# Reviewing a minibinder against an NTF2 family protein

The starting design is a helical minibinder of 74 residues that meets its target, a nuclear transport factor 2 family protein from Actinomycetota, through two helices. All structures and binding outcomes here are computed predictions, not laboratory measurements.

Target: MSTDQPETIQERNKQIVARYWEALYSHDWDEIASFFTATANYVDTGLGETLGGAHGPDEIVARLYLGLDPVQEHNHVEGRMIAEDHFVVTEHAEEWVFHTGERVVHPFTSVMELTDDGLIQRWWDYSNLPNLTDNAPQWWLEHIAAGWRE

Starting binder: STQKFIGLGFAKTLKSYQKNNVPASWAEQYLKEAQDFRQSLKNSKDEKLKAAVDQSIKEAKVLVKKNKAQDAAQ

The predicted pose of the binder on its target:
């Protein structure tokens, strides 16, 4: 039941980020793009700011699509979400299932900064990258390399 | 291998940065990270990978210099 009282900025931001995860793991690419400011910065910190970075919705979506399009299943393992002011931290995991038989459960932490208008301005993922890259199939790594920043 | 994957990432990113005339600060971050990666390969026997990363670093230094001059002119 809705109330007429304004939700806190923290509660609003957690709800936005929860909707974002739902869009991401549904692979709804147009909806995913709509969450970001024009200058938003994504980083996969396991690769560093240069190799792991994407700027703006188009680059972010292109990077996500490159990695996720060939994956048989990409399932969210929901966890905990904490918010303070404009920051939301999600401690969660994801399951990767490849058509060649490999299965990887990959824990990671996502730190996001949202604007006053509720758009994601910064999204950095922290993880033990070898947990994914050492257990994913070689063909997937080659696929990424072939399309990297194309 | 993971090292070859990373080396290809640096090469592809450099081409993108050269084409898109990125801010000098992006080129500087690239250079720092590429140099760190090269150091991690110091004991690697993969001479082709080391040479490719050395080439990426050489070109990144040129890009940093070029893009610093361009940023200062704006």
């Amino acid at each position: 039941m809705s109330t007429d009282q304004p939700e806190t900025i923290q509660e609003r931001n957690k709800q936005i980020v929860a909707r974002y995860w739902e869009a991401l793991y549904s692979h709804d690419w147009d909806e995913i793009a709509s969450f970001f400011t024009a200058t938003a910065n994504y980083v996969d910190t396991g690769l560093g700011e240069t190799l792991g970075g994407a700027h703006g919705p188009d680059e972010i979506v292109a990077r996500l699509y490159l990695g996720l399009d060939p994956v048989q299943e990409h399932n969210h393992v929901e966890g905990r979400m904490i918010a303070e002011d404009h920051f939301v931290v999600t401690e969660h995991a994801e399951e990767w299932v490849f058509h060649t038989g490999e299965r990887v459960v990959h824990p990671f932490t996502s730190v996001m900064e949202l604007t006053d208008d509720g758009l994601i301005q910064r999204w950095w993922d922290y993880s033990n990258l070898p947990n994914l890259t050492d257990n994913a199939p070689q063909w997937w790594l080659e696929h990424i390399a072939a399309g990297w920043r194309e | 291998s993971t090292q070859k994957f990373i080396g290809l990432g640096f090469a592809k990113t450099l081409k993108s940065y050269q084409k898109n005339n990125v801010p000098a600060s992006w080129a500087e971050q690239y250079l720092k990270e590429a140099q760190d990666f090269r150091q991690s390969l110091k004991n690697s026997k993969d001479e082709k990978l080391k040479a490719a990363v050395d080439q990426s670093i050489k070109e990144a230094k040129v890009l940093v210099k070029k893009n610093k001059a361009q940023d200062a002119a704006q």

Binder helix 1 lies across the target's L47–L51 stretch and its C-terminal region, L141 to E150. Helix 2 sits mainly against the target's G48–T50 loop. Each mutant is built on the incumbent, the best design so far, and compared with it. Swaps always name binder residues.

## I6L, F10M and Q29F

In helix 1, I6 and F10 rest on target L51, while Q29 in helix 2 lies against target E49. These swaps sharply reduce predicted engagement and are dropped. No reliable pose emerges. Reshaping the cover over L51 or putting a nonpolar ring beside an acid could each be responsible.

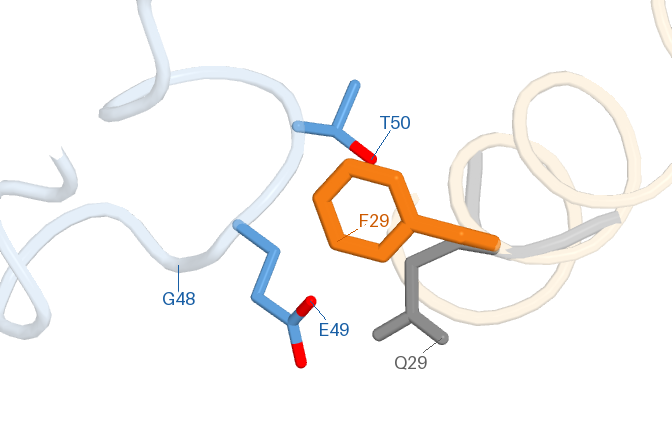
Q29F, overlaid on the earlier pose, near target G48, E49 and T50, with the old side chain gray, the new one orange and target residues blue. The close-ups each come from a single predicted structure, whose polar contacts are dashed; only those that persist from model to model count as bonds in the text.

## F5W and K12Y

F5 contacts target L141, I144, A145 and W148. K12 leans on W148, hydrogen-bonds to the A146 backbone and pairs with E150. With both swaps in, predicted affinity is much lower, and the model cannot place the binder with confidence. Tryptophan may be too bulky, and tyrosine cannot supply lysine's charge.

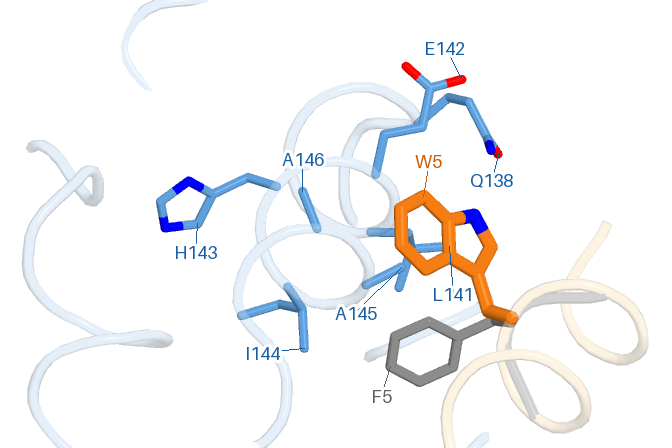
F5W, overlaid on the earlier pose, near target L141, I144 and A145.

## G9D and T13I

G9 grazes target L51 and W148, while T13 touches T50 and hydrogen-bonds to R149. The mutant falls far short of the incumbent in prediction and has no dependable pose. Aspartate would bring charge into hydrophobic surroundings, and isoleucine removes a hydroxyl, so either may hurt.

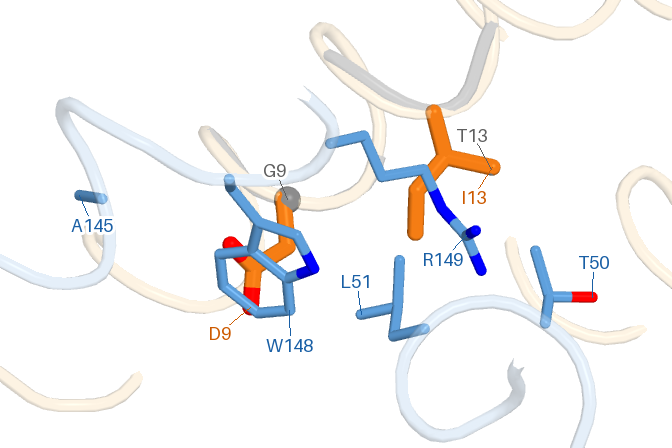
G9D and T13I, overlaid on the earlier pose, near target L51, W148 and R149.

## G9L and Q29K

G9 has little contact with target L51 and W148, and Q29 rests against E49. This pair stands far above the incumbent in predicted binding and replaces it.

L9 nestles among target L47, L51, A145 and W148, and K29 forms a salt bridge with E49. Binder T13 gains a hydrogen bond to W148, although F5 loses touch with that residue. Leucine plausibly fills a hydrophobic hollow and steadies the helix better than glycine, but the two swaps share the credit.

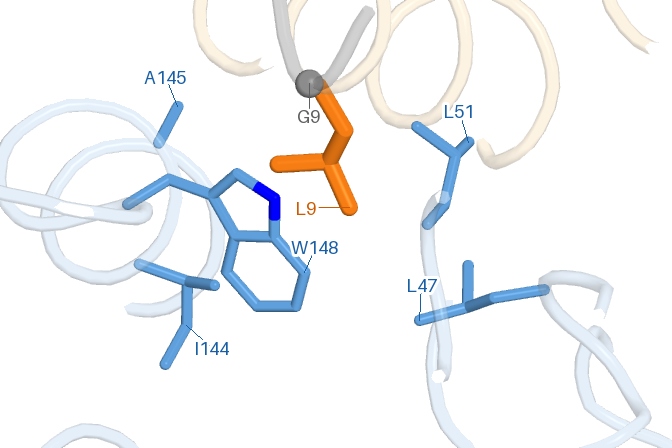
G9L among target L47, L51, I144, A145 and W148.

## K12I and Y17T

K12 engages target W148 and the A146 backbone, and Y17 covers T50. Modelled engagement drops steeply, leaving no trustworthy pose. Isoleucine cannot donate a side-chain hydrogen bond, and threonine may be too short to reach T50. Both also favor helices less than lysine does.

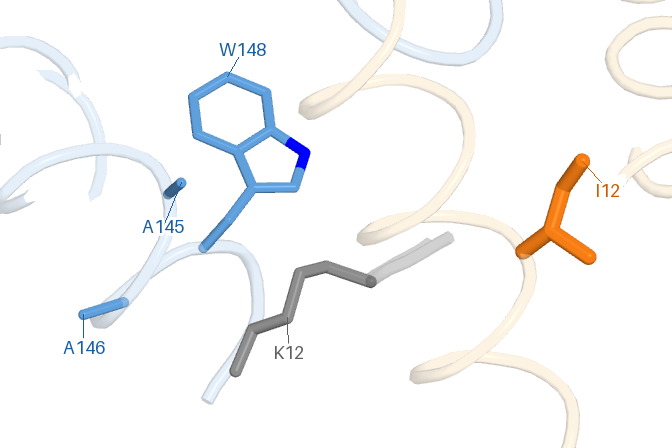
K12I, overlaid on the earlier pose, beside target A145, A146 and W148.

## T2F, F5I and Y30T

T2 hydrogen-bonds to target T133 and D134, F5 touches T133, L141 and I144, and Y30 lies on T50. With these swaps, predicted affinity is about the same, so the incumbent stays. F2 contacts L47, T133 and L141, I5 meets L141 and A145, and T30 hydrogen-bonds to T50. The new contacts may simply offset those lost.

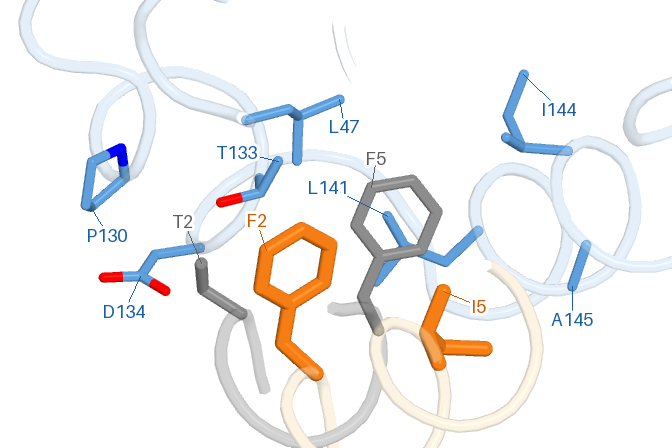
T2F and F5I near target L47, T133, D134 and L141.

## T13D and Q39K

T13 touches target L51 and hydrogen-bonds to W148 and R149. Q39, in helix 2, has no lasting contact. The mutant is predicted to underperform the incumbent. D13 keeps the W148 bond and forms a salt bridge with R149, K39 stays off the target, and binder Y17 leaves T50. Holding a charge against L51 may cost more than the bridge returns.

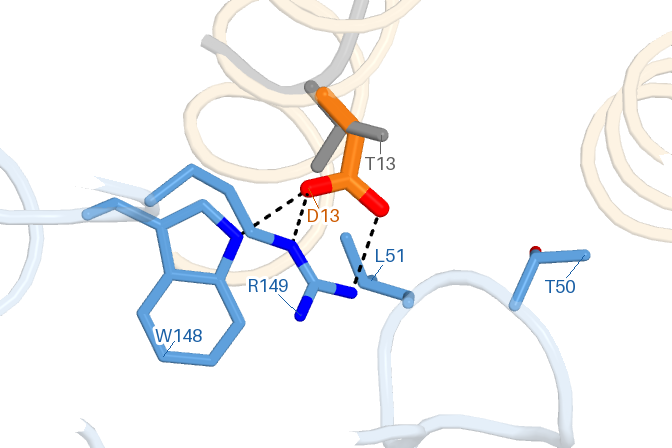
T13D near target T50, L51, W148 and R149.

## L9W and Y17D

L9 sits among target L47, L51, A145 and W148, and Y17 rests on T50. The pair ranks far below the incumbent in predicted binding. W9 keeps those neighbors and adds I144, but binder F5 shifts and D17 loses T50. Crowding by tryptophan or loss of the tyrosine could explain the drop.

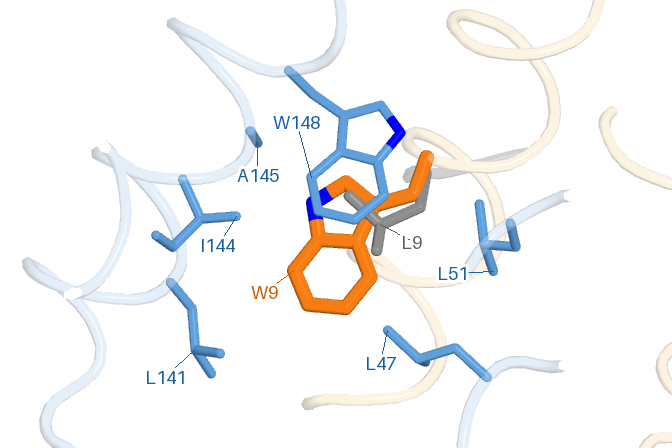
L9W among target L47, L51, I144, A145 and W148.

## A52E and S56L

A52 and S56, in helix 3, make no sustained target contact. Predicted engagement is comparable after the swaps, which are not kept. Neither new side chain reaches the target, which probably explains the small effect.

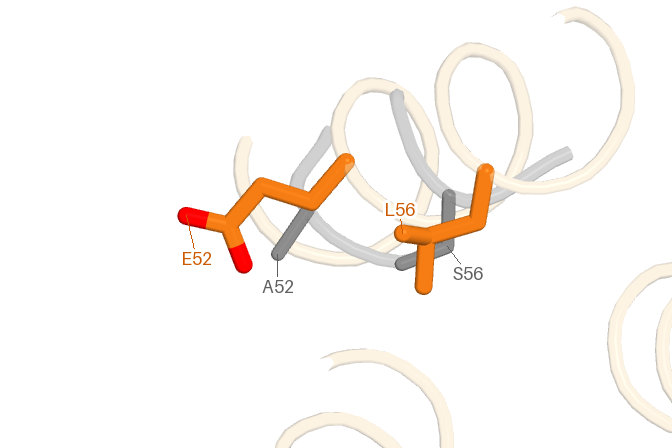
A52E and S56L, with no target residue close enough to draw.

## F5L, L8K and S16F

F5 touches target T133, L141 and I144, L8 touches A145, and S16 touches R149. With all three swaps, predicted affinity is higher, and the mutant becomes the incumbent.

L5 fits against L141, I144 and A145, K8 keeps A145, and F16 lies on R149. Binder K12 adds a hydrogen bond to the A145 backbone, while T13 loses R149. Leucine may suit the target helix better than a rigid ring, though no swap is isolated.

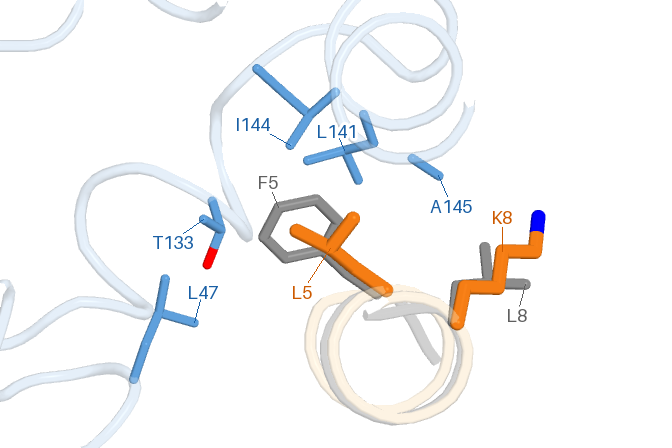
F5L and L8K near target L141, I144 and A145.

## E47D, K61E and D71E

These helix 3 residues all lie away from the interface. The mutant performs like the incumbent in prediction and is set aside. Its contacts are unchanged, suggesting that these positions tolerate even a charge reversal.

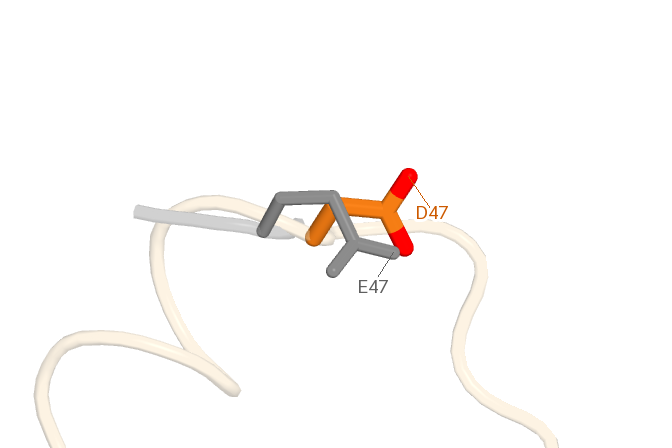
E47D, with no target residue near enough to show.

## L9Y, F10L and W26L

L9 contacts target L47, L51 and W148, F10 contacts L51, and W26 in helix 2 contacts H55. The set stands far below the incumbent in predicted binding, without a credible pose. A second aromatic at position 9 accompanies a steep loss, hinting at limited room, although the ring lost at position 10 may matter too.

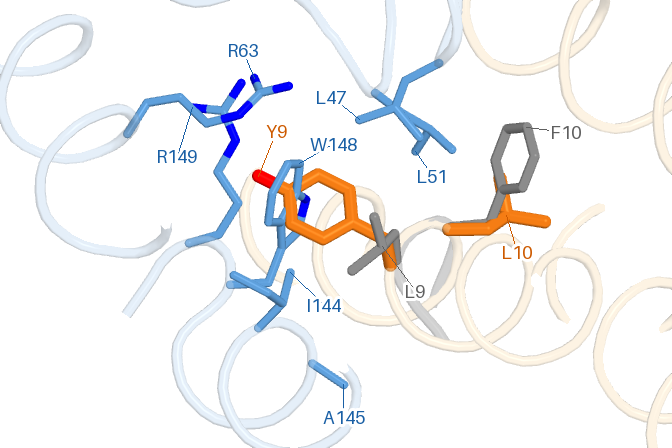
L9Y and F10L, overlaid on the earlier pose, near target L47, L51 and W148.

## T2K and K12L

T2 hydrogen-bonds to target T133 and D134. K12 bonds to the A145 and A146 backbone, leans on W148 and pairs with E150. Predicted engagement falls sharply, and the pose becomes uncertain. Every K12 replacement so far has ended this way, which implicates its charged amine, though each came with another swap.

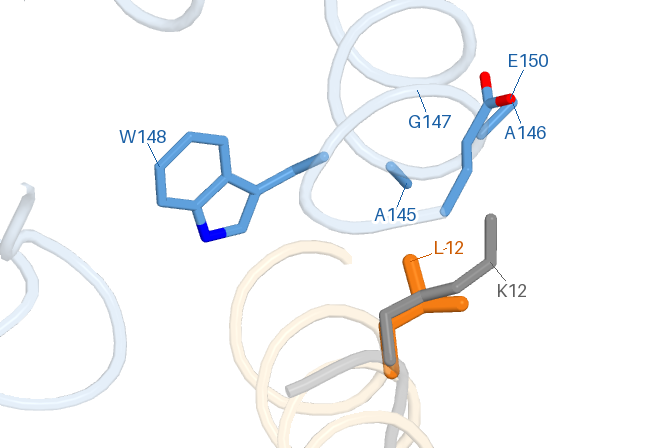
K12L near target A145, A146, W148 and E150.

## T2V and F10Y

T2 bonds to target T133 and D134, and F10 rests on L51. Once these swaps are in, predicted affinity is essentially unchanged, and the incumbent remains. V2 touches T133 without the hydrogen bonds, so those appear dispensable. Y10 keeps a ring on L51, unlike the earlier methionine and leucine.

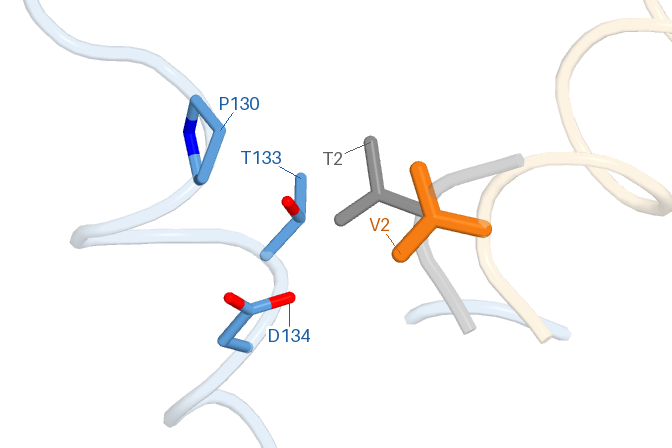
T2V beside target P130, T133 and D134.

## F16D and W26D

F16 lies on target R149, and W26 on H55. The mutant is predicted to outperform the incumbent and takes its place. D16 forms a salt bridge with R149, binder T13 regains contact with that arginine, and D26 leaves the target. Charge pairing is a likely benefit, perhaps because position 16, unlike 13, is clear of L51. The second swap may also contribute.

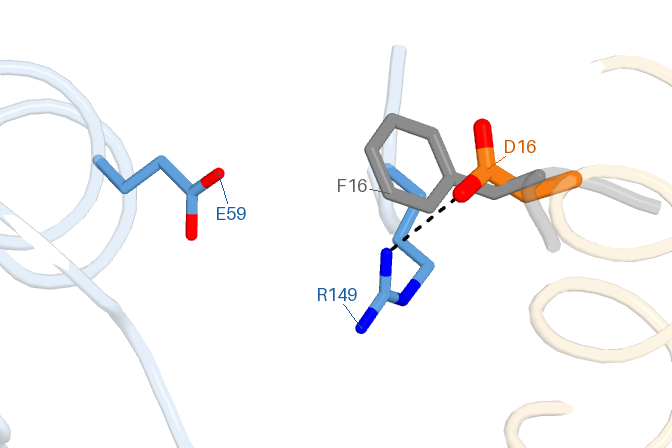
F16D near target E59 and R149.

## T2R and K29I

T2 bonds to target T133 and D134, and K29 pairs with E49. The pair roughly matches the incumbent in predicted binding and is not adopted. R2 touches P130 and T133 and pairs with D134, while I29 only skims E49 and T50. One salt bridge may replace the other, or neither may matter much.

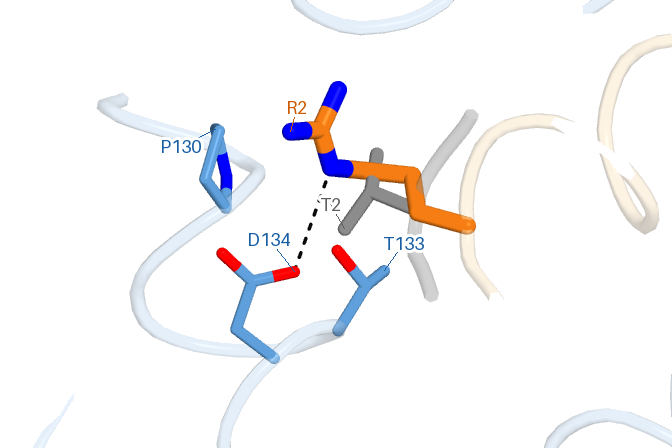
R2 from the T2R swap beside target P130, T133 and D134.

## The resulting design

The overall best carries F5L, L8K, G9L, S16D (by way of phenylalanine), W26D and Q29K. It is predicted to bind far better than the start, with a confidently modelled interface.

Final binder: STQKLIGKLFAKTLKDYQKNNVPASDAEKYLKEAQDFRQSLKNSKDEKLKAAVDQSIKEAKVLVKKNKAQDAAQ

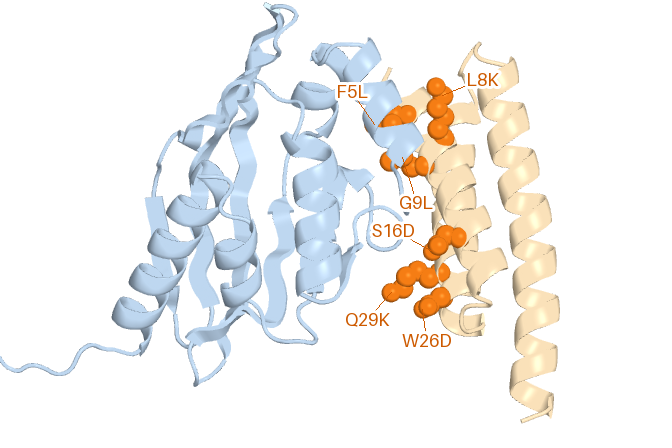
The final complex, with the target pale blue, the binder pale orange and side chains changed from the start as orange spheres.

## What this target wants

The predictions favor a hydrophobic center on binder helix 1: leucine at 9 against target L47, L51 and W148, a medium aliphatic residue at 5 against I144 and A145, and an aromatic ring at 10 over L51.

Around that center they favor lysine at 12 for the A146 backbone and E150, threonine at 13 for W148, and aspartate at 16 for R149. Binder Y17, Y30 and E33 hold target T50, with K8 on A145 and K29 paired with E49. Positions 2, 29 and 30 accept some variety, the tryptophan at 26 is expendable, and the helix 3 swaps make little difference.

The poorer predictions argue against tryptophan at 5, aromatics at 9, acids at 9 or 13, and removing K12, the T13 hydroxyl or the rings at 10 and 17. These warnings all come from combined swaps, so each remains an inference.